Q: The target is a bacterial polyketide cyclase.

Target sequence: MASIVREIIVDAPPESVWATVGDFAGGAQRIAPGVFVDCRVEEGDVRALMFADGKIVRERLIARDEQSRRIVWGWLGDEVTHDNTSMQVFAEGEGRSRLVWIHDTLPDELGAWLAAAMDHLVPVFQQTLATEAKPT

Starting nanobody: EVQLVESGGGLVQPGGSLRLSCAASGFTFSDYEMSWVRQAPGKGLEWIGRIEKDGKTYYNPSLQSLVTISRDNSKNTLYLQMNSLRAEDTATYYCARGLLGFGILKYWGQGTTVTVSS

Co-folded model of the target and the binder:
């Protein structure tokens, strides 16, 4: 199983980060505005995300817990045998958060792609989550 | 290094046609699918279409009657033909290449601006 972990220090308080990260219907477009161009909620707690190249992935919500600020979903697709993707928000210090992002995915061959995709998105998430939190 | 340079934008009258080009360098062009994306002023990104390695094309259904994507692998060039242009087609047009052949577009050109106005 590919098991990939990234920890992101965000210059925003945990409640602000969670307001975006924990929003299954709208959070993905807000966190990654240059990556996803559309998101639709479908039956069965599924979101259909359109990438900027028009490809669509579907993900099913598995768990969402306000108290722990944890959200878990799974990538649905013929190329995937298993996927658990989680994001969890922790306080890191005054005004800052630690976002823990985990992919546990089969088959193992997806691991290189997932690691590269996550590394591309880490700075995007860090910037957008800090910007979303700041008042004008 | 991967470079994408769009060209062919400009002012065009409603009902007109325009052909955009994207010059690619720094990678084996024929090994990658390529995409066109646009952004109208004050709006989000809108996918136009993509062309796969074998030349198969996929289009945004709302645009497919107006656009045609082609590639010339011998010239490392991607094309976008646009016809019957309308004021709402005013946008910056980008060509892009994916990170690993999946939907995340990592490499973008600077864009070329198309203005549809009388």
């Amino acid at each position: 199983m590919a098991s990939i972990v990234r920890e992101i220090i965000v210059d925003a308080p945990p409640e602000s980060v969670w307001a975006t990260v924990g929003d299954f219907a709208g959070g993905a477009q807000r966190i990654a505005p240059g990556v996803f161009v559309d998101c639709r909620v479908e039956e069965g707690d599924v979101r259909a995300l359109m990438f900027a190249d028009g490809k669509i992935v579907r993900e099913r919500l598995i768990a969402r817990d306000e108290q722990s600020r944890r959200i878990v979903w799974g990538w649905l697709g013929d190329e995937v045998t298993h996927d658990n993707t989680s994001m969890q928000v922790f306080a890191e210090g005054e005004g800052r958060s630690r976002l823990v992002w985990i992919h546990d995915t089969l088959p193992d061959e997806l691991g290189a792609w997932l690691a590269a995709a996550m590394d591309h998105l880490v700075p995007v998430f860090q910037q957008t989550l800090a910007t979303e939190a700041k008042p004008t | 290094e991967v470079q994408l340079v769009e060209s062919g934008g400009g002012l065009v009258q409603p009902g007109g046609s325009l052909r955009l080009s994207c010059a690619a360098s720094g990678f084996t062009f024929s090994d990658y699918e390529m995409s066109w994306v646009r952004q109208a002023p004050g709006k989000g990104l809108e996918w136009i279409g993509r062309i796969e390695k074998d030349g198969k094309t996929y289009y945004n259904p709302s645009l497919q009657s107006l656009v045609t994507i082609s590639r010339d692998n011998s010239k490392n060039t991607l094309y976008l033909q646009m016809n019957s242009l309308r004021a709402e087609d005013t946008a910056t047009y980008y060509c892009a290449r994916g990170l690993l052949g999946f939907g995340i577009l990592k490499y973008w050109g600077q864009g070329t601006t198309v203005t549809v106005s009388s």

A: All structures and outcomes here are computed predictions rather than measurements, and real binding may differ.

Q: What does L100→S, in the binder's CDR3, do?

A: It is predicted to be neutral, so the starting design remains the current lead. Leucine rests against the target's W113, while serine finds no lasting partner, and the binder's I104 gains contact with target H120. The leucine side chain appears dispensable.

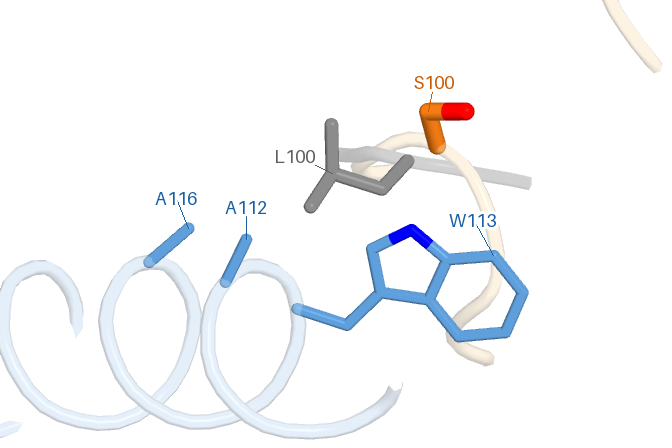
L100→S is shown with the old side chain in gray, the new one in orange, and target A112, W113 and A116 in blue. These views use one predicted model apiece and draw its polar contacts as dashes; the text counts only contacts that most of the models share.

Q: And F102→T, in the same loop?

A: This is a better predicted binder and becomes the current lead. Threonine keeps phenylalanine's contact with target W113, while binder R50 and I104 gain packing against target D53 and H120, respectively. A smaller side chain may let the surrounding interface settle closer.

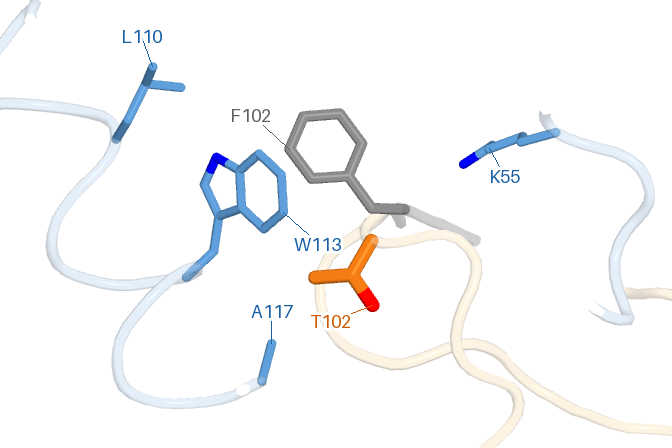
F102→T is shown with target K55, L110, W113 and A117.

Q: What about reversing a CDR3 charge with K106→D?

A: The change is predicted to be beneficial and is carried forward. Lysine lies against target H120, which aspartate only grazes, and binder G101 loses its backbone hydrogen bond to target K55. These contacts do not explain the gain.

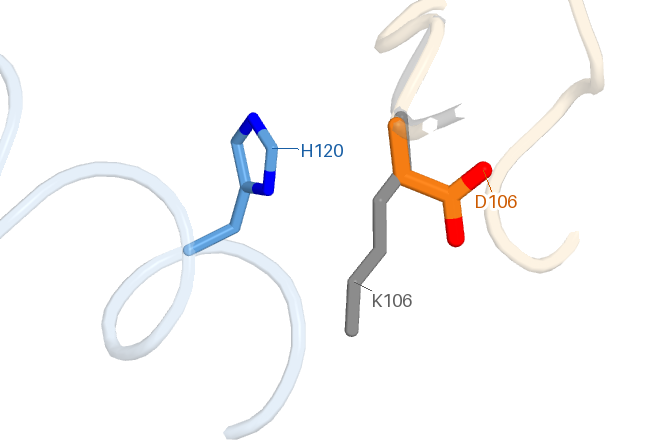
K106→D is shown beside target H120.

Q: How does S35→D fare in CDR1?

A: It gives a far poorer predicted binder and is dropped. Serine sits against the target's D53, but the variant cannot be placed on the target with confidence, so its contacts are unknown. Repulsion between two neighbouring carboxylates is a plausible cause.

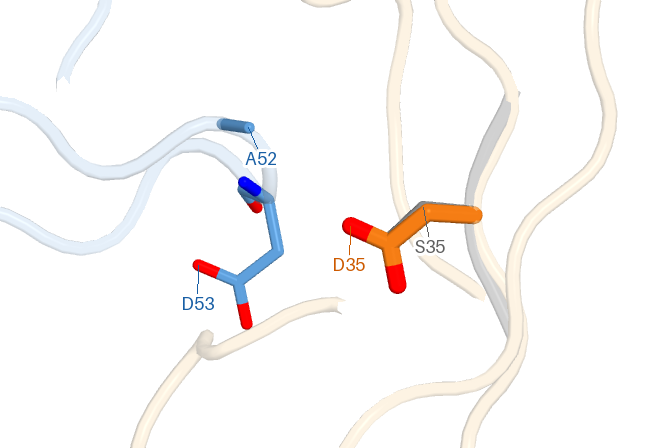
S35→D is laid onto the earlier design's pose, with target A52 and D53.

Q: Back in CDR3, what comes of L99→N?

A: It is predicted to be deleterious, so leucine stays. Leucine packs against target H120, whereas asparagine only brushes that residue and A116. A shorter, polar side chain probably covers this helix surface less well.

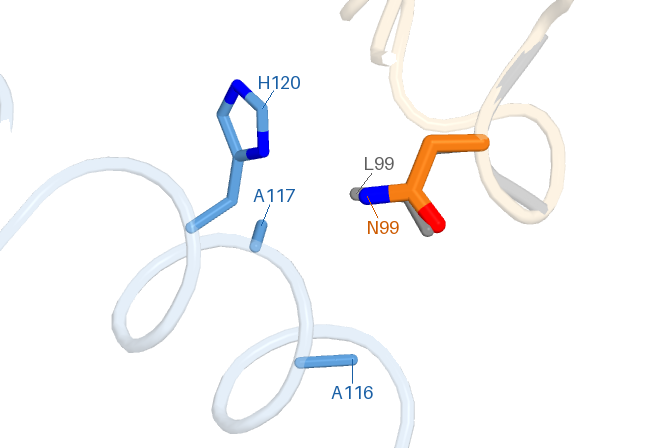
L99→N is shown with target A116, A117 and H120.

Q: And L100→M, next door?

A: The prediction is neutral, and the current lead stands. Both residues form a backbone hydrogen bond to target W113. Methionine adds packing against target W113 and A116, with no evident benefit.

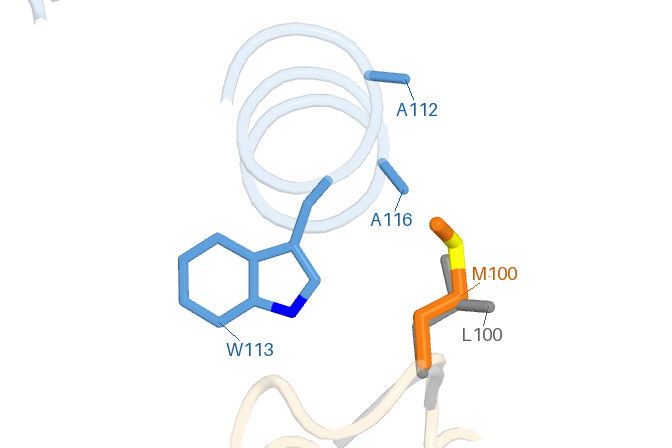
L100→M is shown with target A112, W113 and A116.

Q: What happens with I104→Y in CDR3?

A: This is predicted to be strongly deleterious and is not kept. Isoleucine nestles among the target's F51, A117, H120 and L121, a largely hydrophobic patch between strand and helix. Tyrosine trades all of these for target V35, suggesting that its ring and hydroxyl fit the space badly. A new salt bridge from binder R50 to target D53 does not compensate.

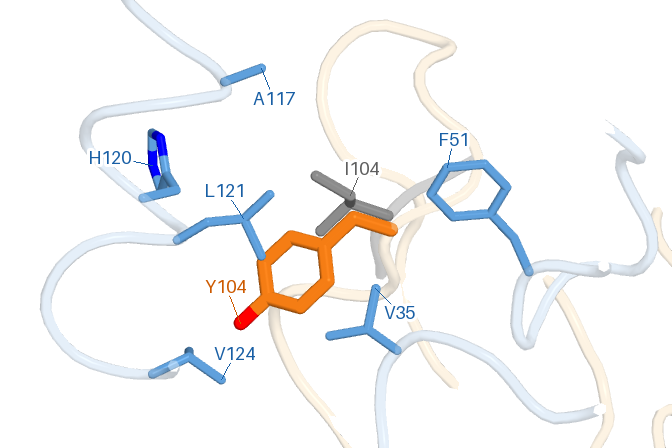
I104→Y is shown with target V35, F51, A117, H120, L121 and V124.

Q: How about L99→F?

A: The result is a better predicted binder, which takes over as the current lead with T102 and D106 retained. Packing shifts along the target helix from H120 to A116. The broad ring may cover the surface around that small alanine more effectively than leucine can.

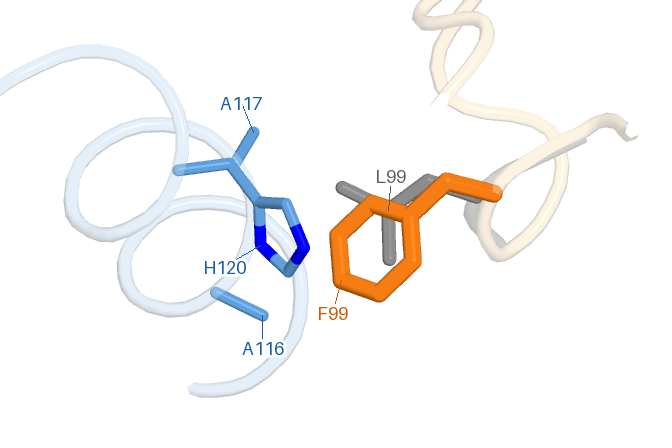
L99→F is shown with target A116, A117 and H120.

Q: What does F99→M do at that position?

A: It makes a poorer predicted binder, so phenylalanine stays. Methionine reaches target H120 as well as A116, but binder T102 loses its packing against target A117. A flexible chain may support the loop less well than a rigid ring.

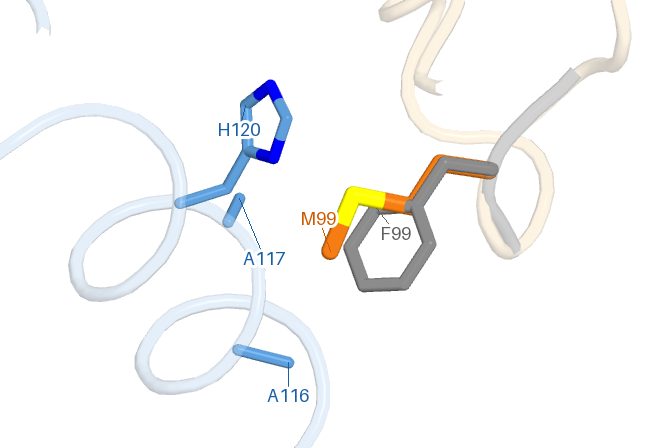
F99→M is shown with target A116, A117 and H120.

Q: Turning to CDR1, what about E33→Q?

A: It is predicted to be neutral and is not adopted. Glutamate forms a salt bridge with target K55 but also lies near the negative charge of target D53. Glutamine hydrogen-bonds to D53 instead, while binder S35 loses contact with that residue. Removing both an attraction and a repulsion may leave the balance much the same.

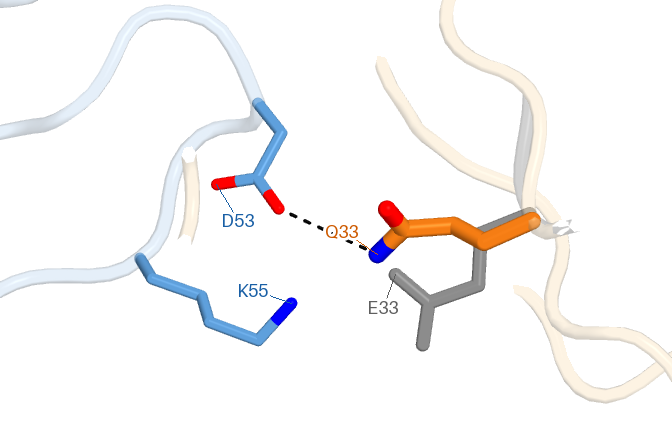
E33→Q is shown with target D53 and K55.

Q: And F99→S in CDR3?

A: A far poorer predicted binder results, and the current lead is unchanged. The ring's packing against target A116 disappears, and serine makes no stable contact in its place. Together with the other trials here, this suggests a need for a large hydrophobic side chain.

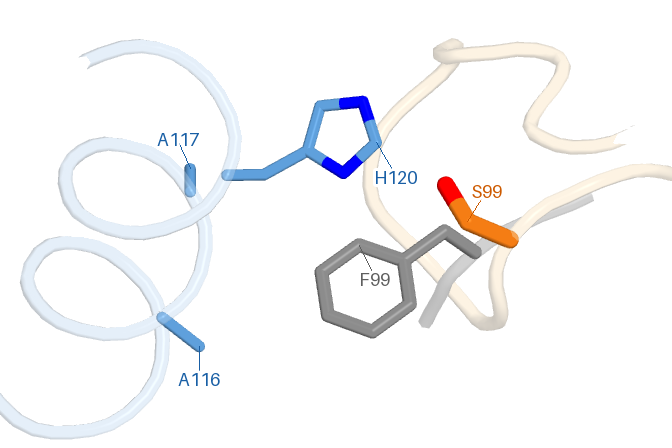
F99→S is shown with target A116, A117 and H120.

Q: How does I104→F turn out?

A: It is predicted to be deleterious, so isoleucine remains. Phenylalanine keeps the contacts with target F51, A117, H120 and L121 and adds V35, yet binder T102 no longer packs against target A117. As with tyrosine, the ring may be too bulky for the loop to sit comfortably.

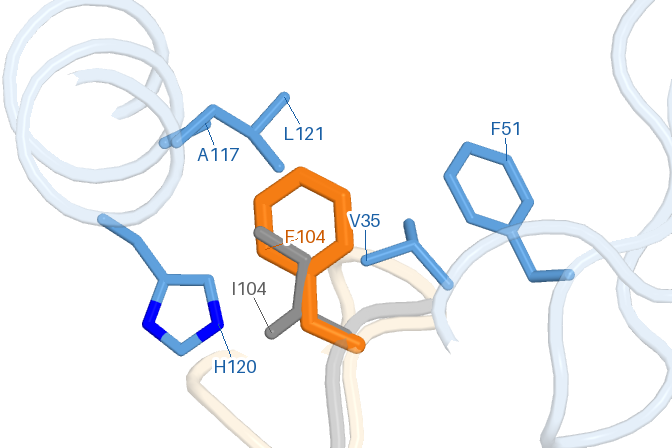
I104→F is shown with target V35, F51, A117, H120 and L121.

Q: What is the effect of G101→R in CDR3?

A: The variant is neither a better nor a poorer predicted binder, and glycine is kept. Both residues only skim target K55 and W113, so the long side chain seems to find room without adding anything useful.

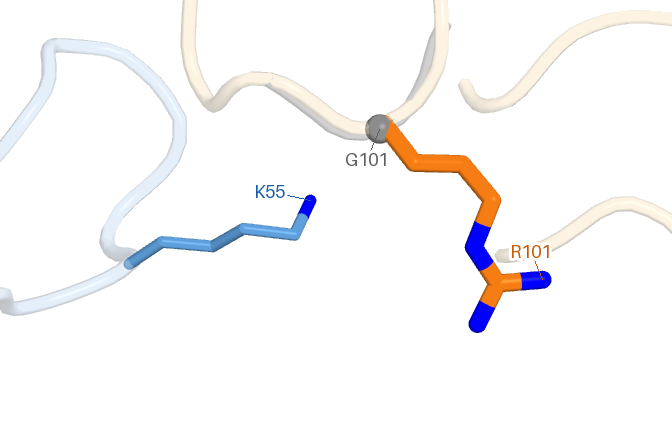
G101→R is shown beside target K55.

Q: And G103→S, at a nearby glycine?

A: That change is predicted to be highly deleterious and is discarded. Glycine lies lightly against target F51, A52, D53 and K55. Serine packs against F51 and K55 and hydrogen-bonds to D53, but binder T102 loses its contact with target A117. Even a small side chain may displace the loop here, or disfavor a backbone shape that glycine allows.

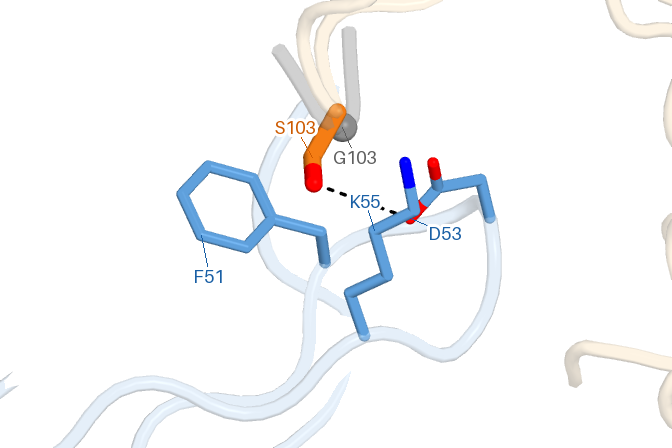
G103→S is shown with target F51, D53 and K55.

Q: What does L100→M do now that its neighbour is F99?

A: Again it is predicted to be neutral, and leucine stays. The backbone hydrogen bond to target W113 persists, and methionine adds the same packing against target W113 and A116. Side-chain identity seems to matter little here.

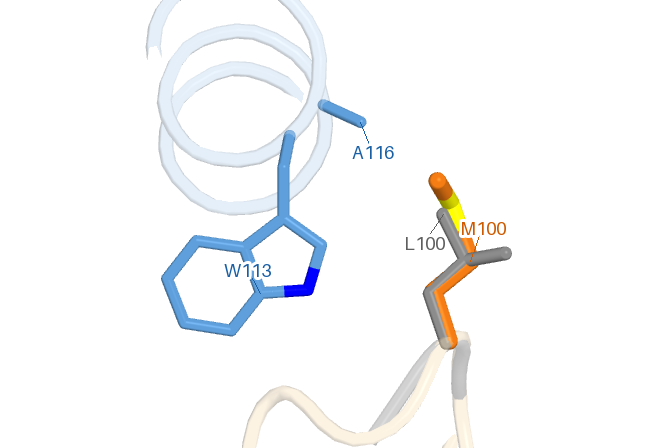
L100→M is shown with target W113 and A116.

Q: What about T102→F, which restores the starting residue?

A: It yields a much poorer predicted binder, so threonine is retained. Threonine fits against target W113 and A117. Phenylalanine touches these plus target F51 and L114, and binder G101 regains its backbone hydrogen bond to target K55. The added contacts do not explain the decline, though both trials at this position suggest that a compact residue suits it better.

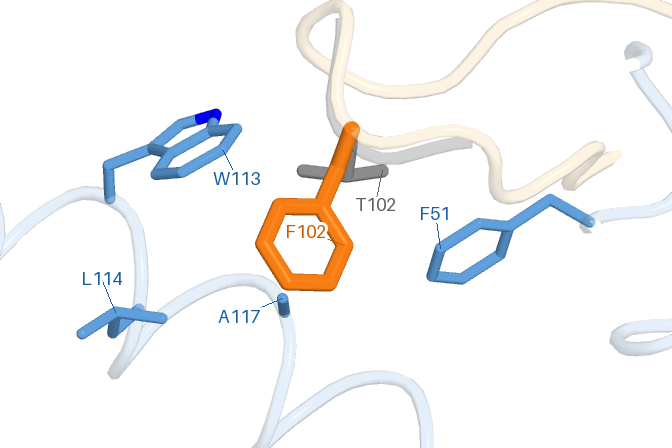
T102→F is shown with target F51, W113, L114 and A117.

Q: How does E33→P fare in CDR1?

A: Its predicted effect is neutral, leaving the current lead in place. Proline has no steady target partner, so both the salt bridge to K55 and the like-charge pairing with D53 vanish. Target D53 also loses contact with binder S35 but gains a backbone-to-backbone hydrogen bond with binder G103. As with glutamine, gains and losses may cancel.

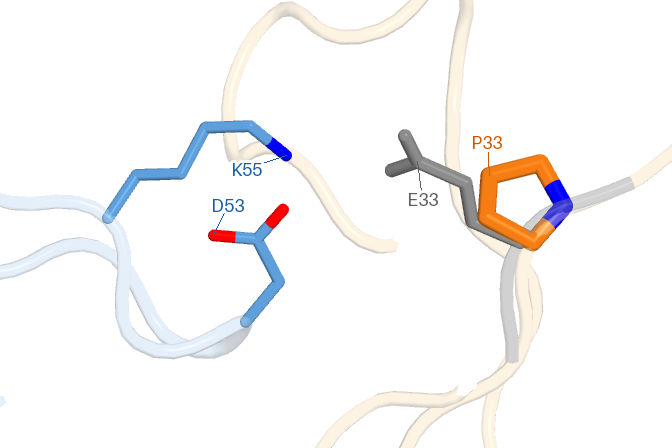
E33→P is shown with target D53 and K55.

Q: Which design ranks highest overall?

A: The one carrying L99→F/F102→T/K106→D. It is a far better predicted binder than the start, and its interface is modelled with confidence.

Its sequence: EVQLVESGGGLVQPGGSLRLSCAASGFTFSDYEMSWVRQAPGKGLEWIGRIEKDGKTYYNPSLQSLVTISRDNSKNTLYLQMNSLRAEDTATYYCARGFLGTGILDYWGQGTTVTVSS

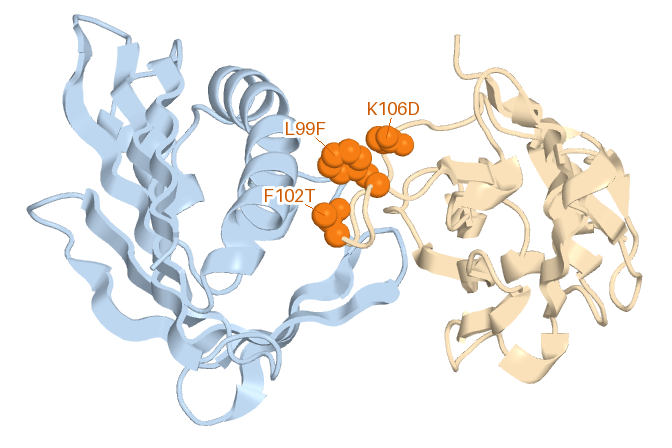
The whole final complex is shown with the target in pale blue, the binder in pale orange, and side chains that differ from the start as orange spheres.

Q: What does this target want from a binder?

A: The predictions favor a CDR3 closely fitted to the target's helix and the adjacent strand. That means a large hydrophobic residue at binder position 99 against target A116, with phenylalanine the best of those tried, and a compact threonine at 102 against target W113 and A117. They also favor glycine at 103 and isoleucine at 104, the latter among target F51, A117, H120 and L121. Aspartate is preferred to lysine at 106, for unclear reasons.

Beside this patch, binder S35, W47, R50, L105 and W108 cover the target stretch from A52 to K55, with W47 and R50 hydrogen-bonding to the backbone of target D53. Binder L45 rests on target V37. Of these binder residues only S35 is varied, so the roles of the others are inferred from the structure alone.

Binder positions 33, 100 and 101 tolerate the changes tried. The predictions disfavor aspartate at 35, small polar residues at 99, serine at 103, and aromatic rings at 102 or 104, even where the new side chain touches more of the target.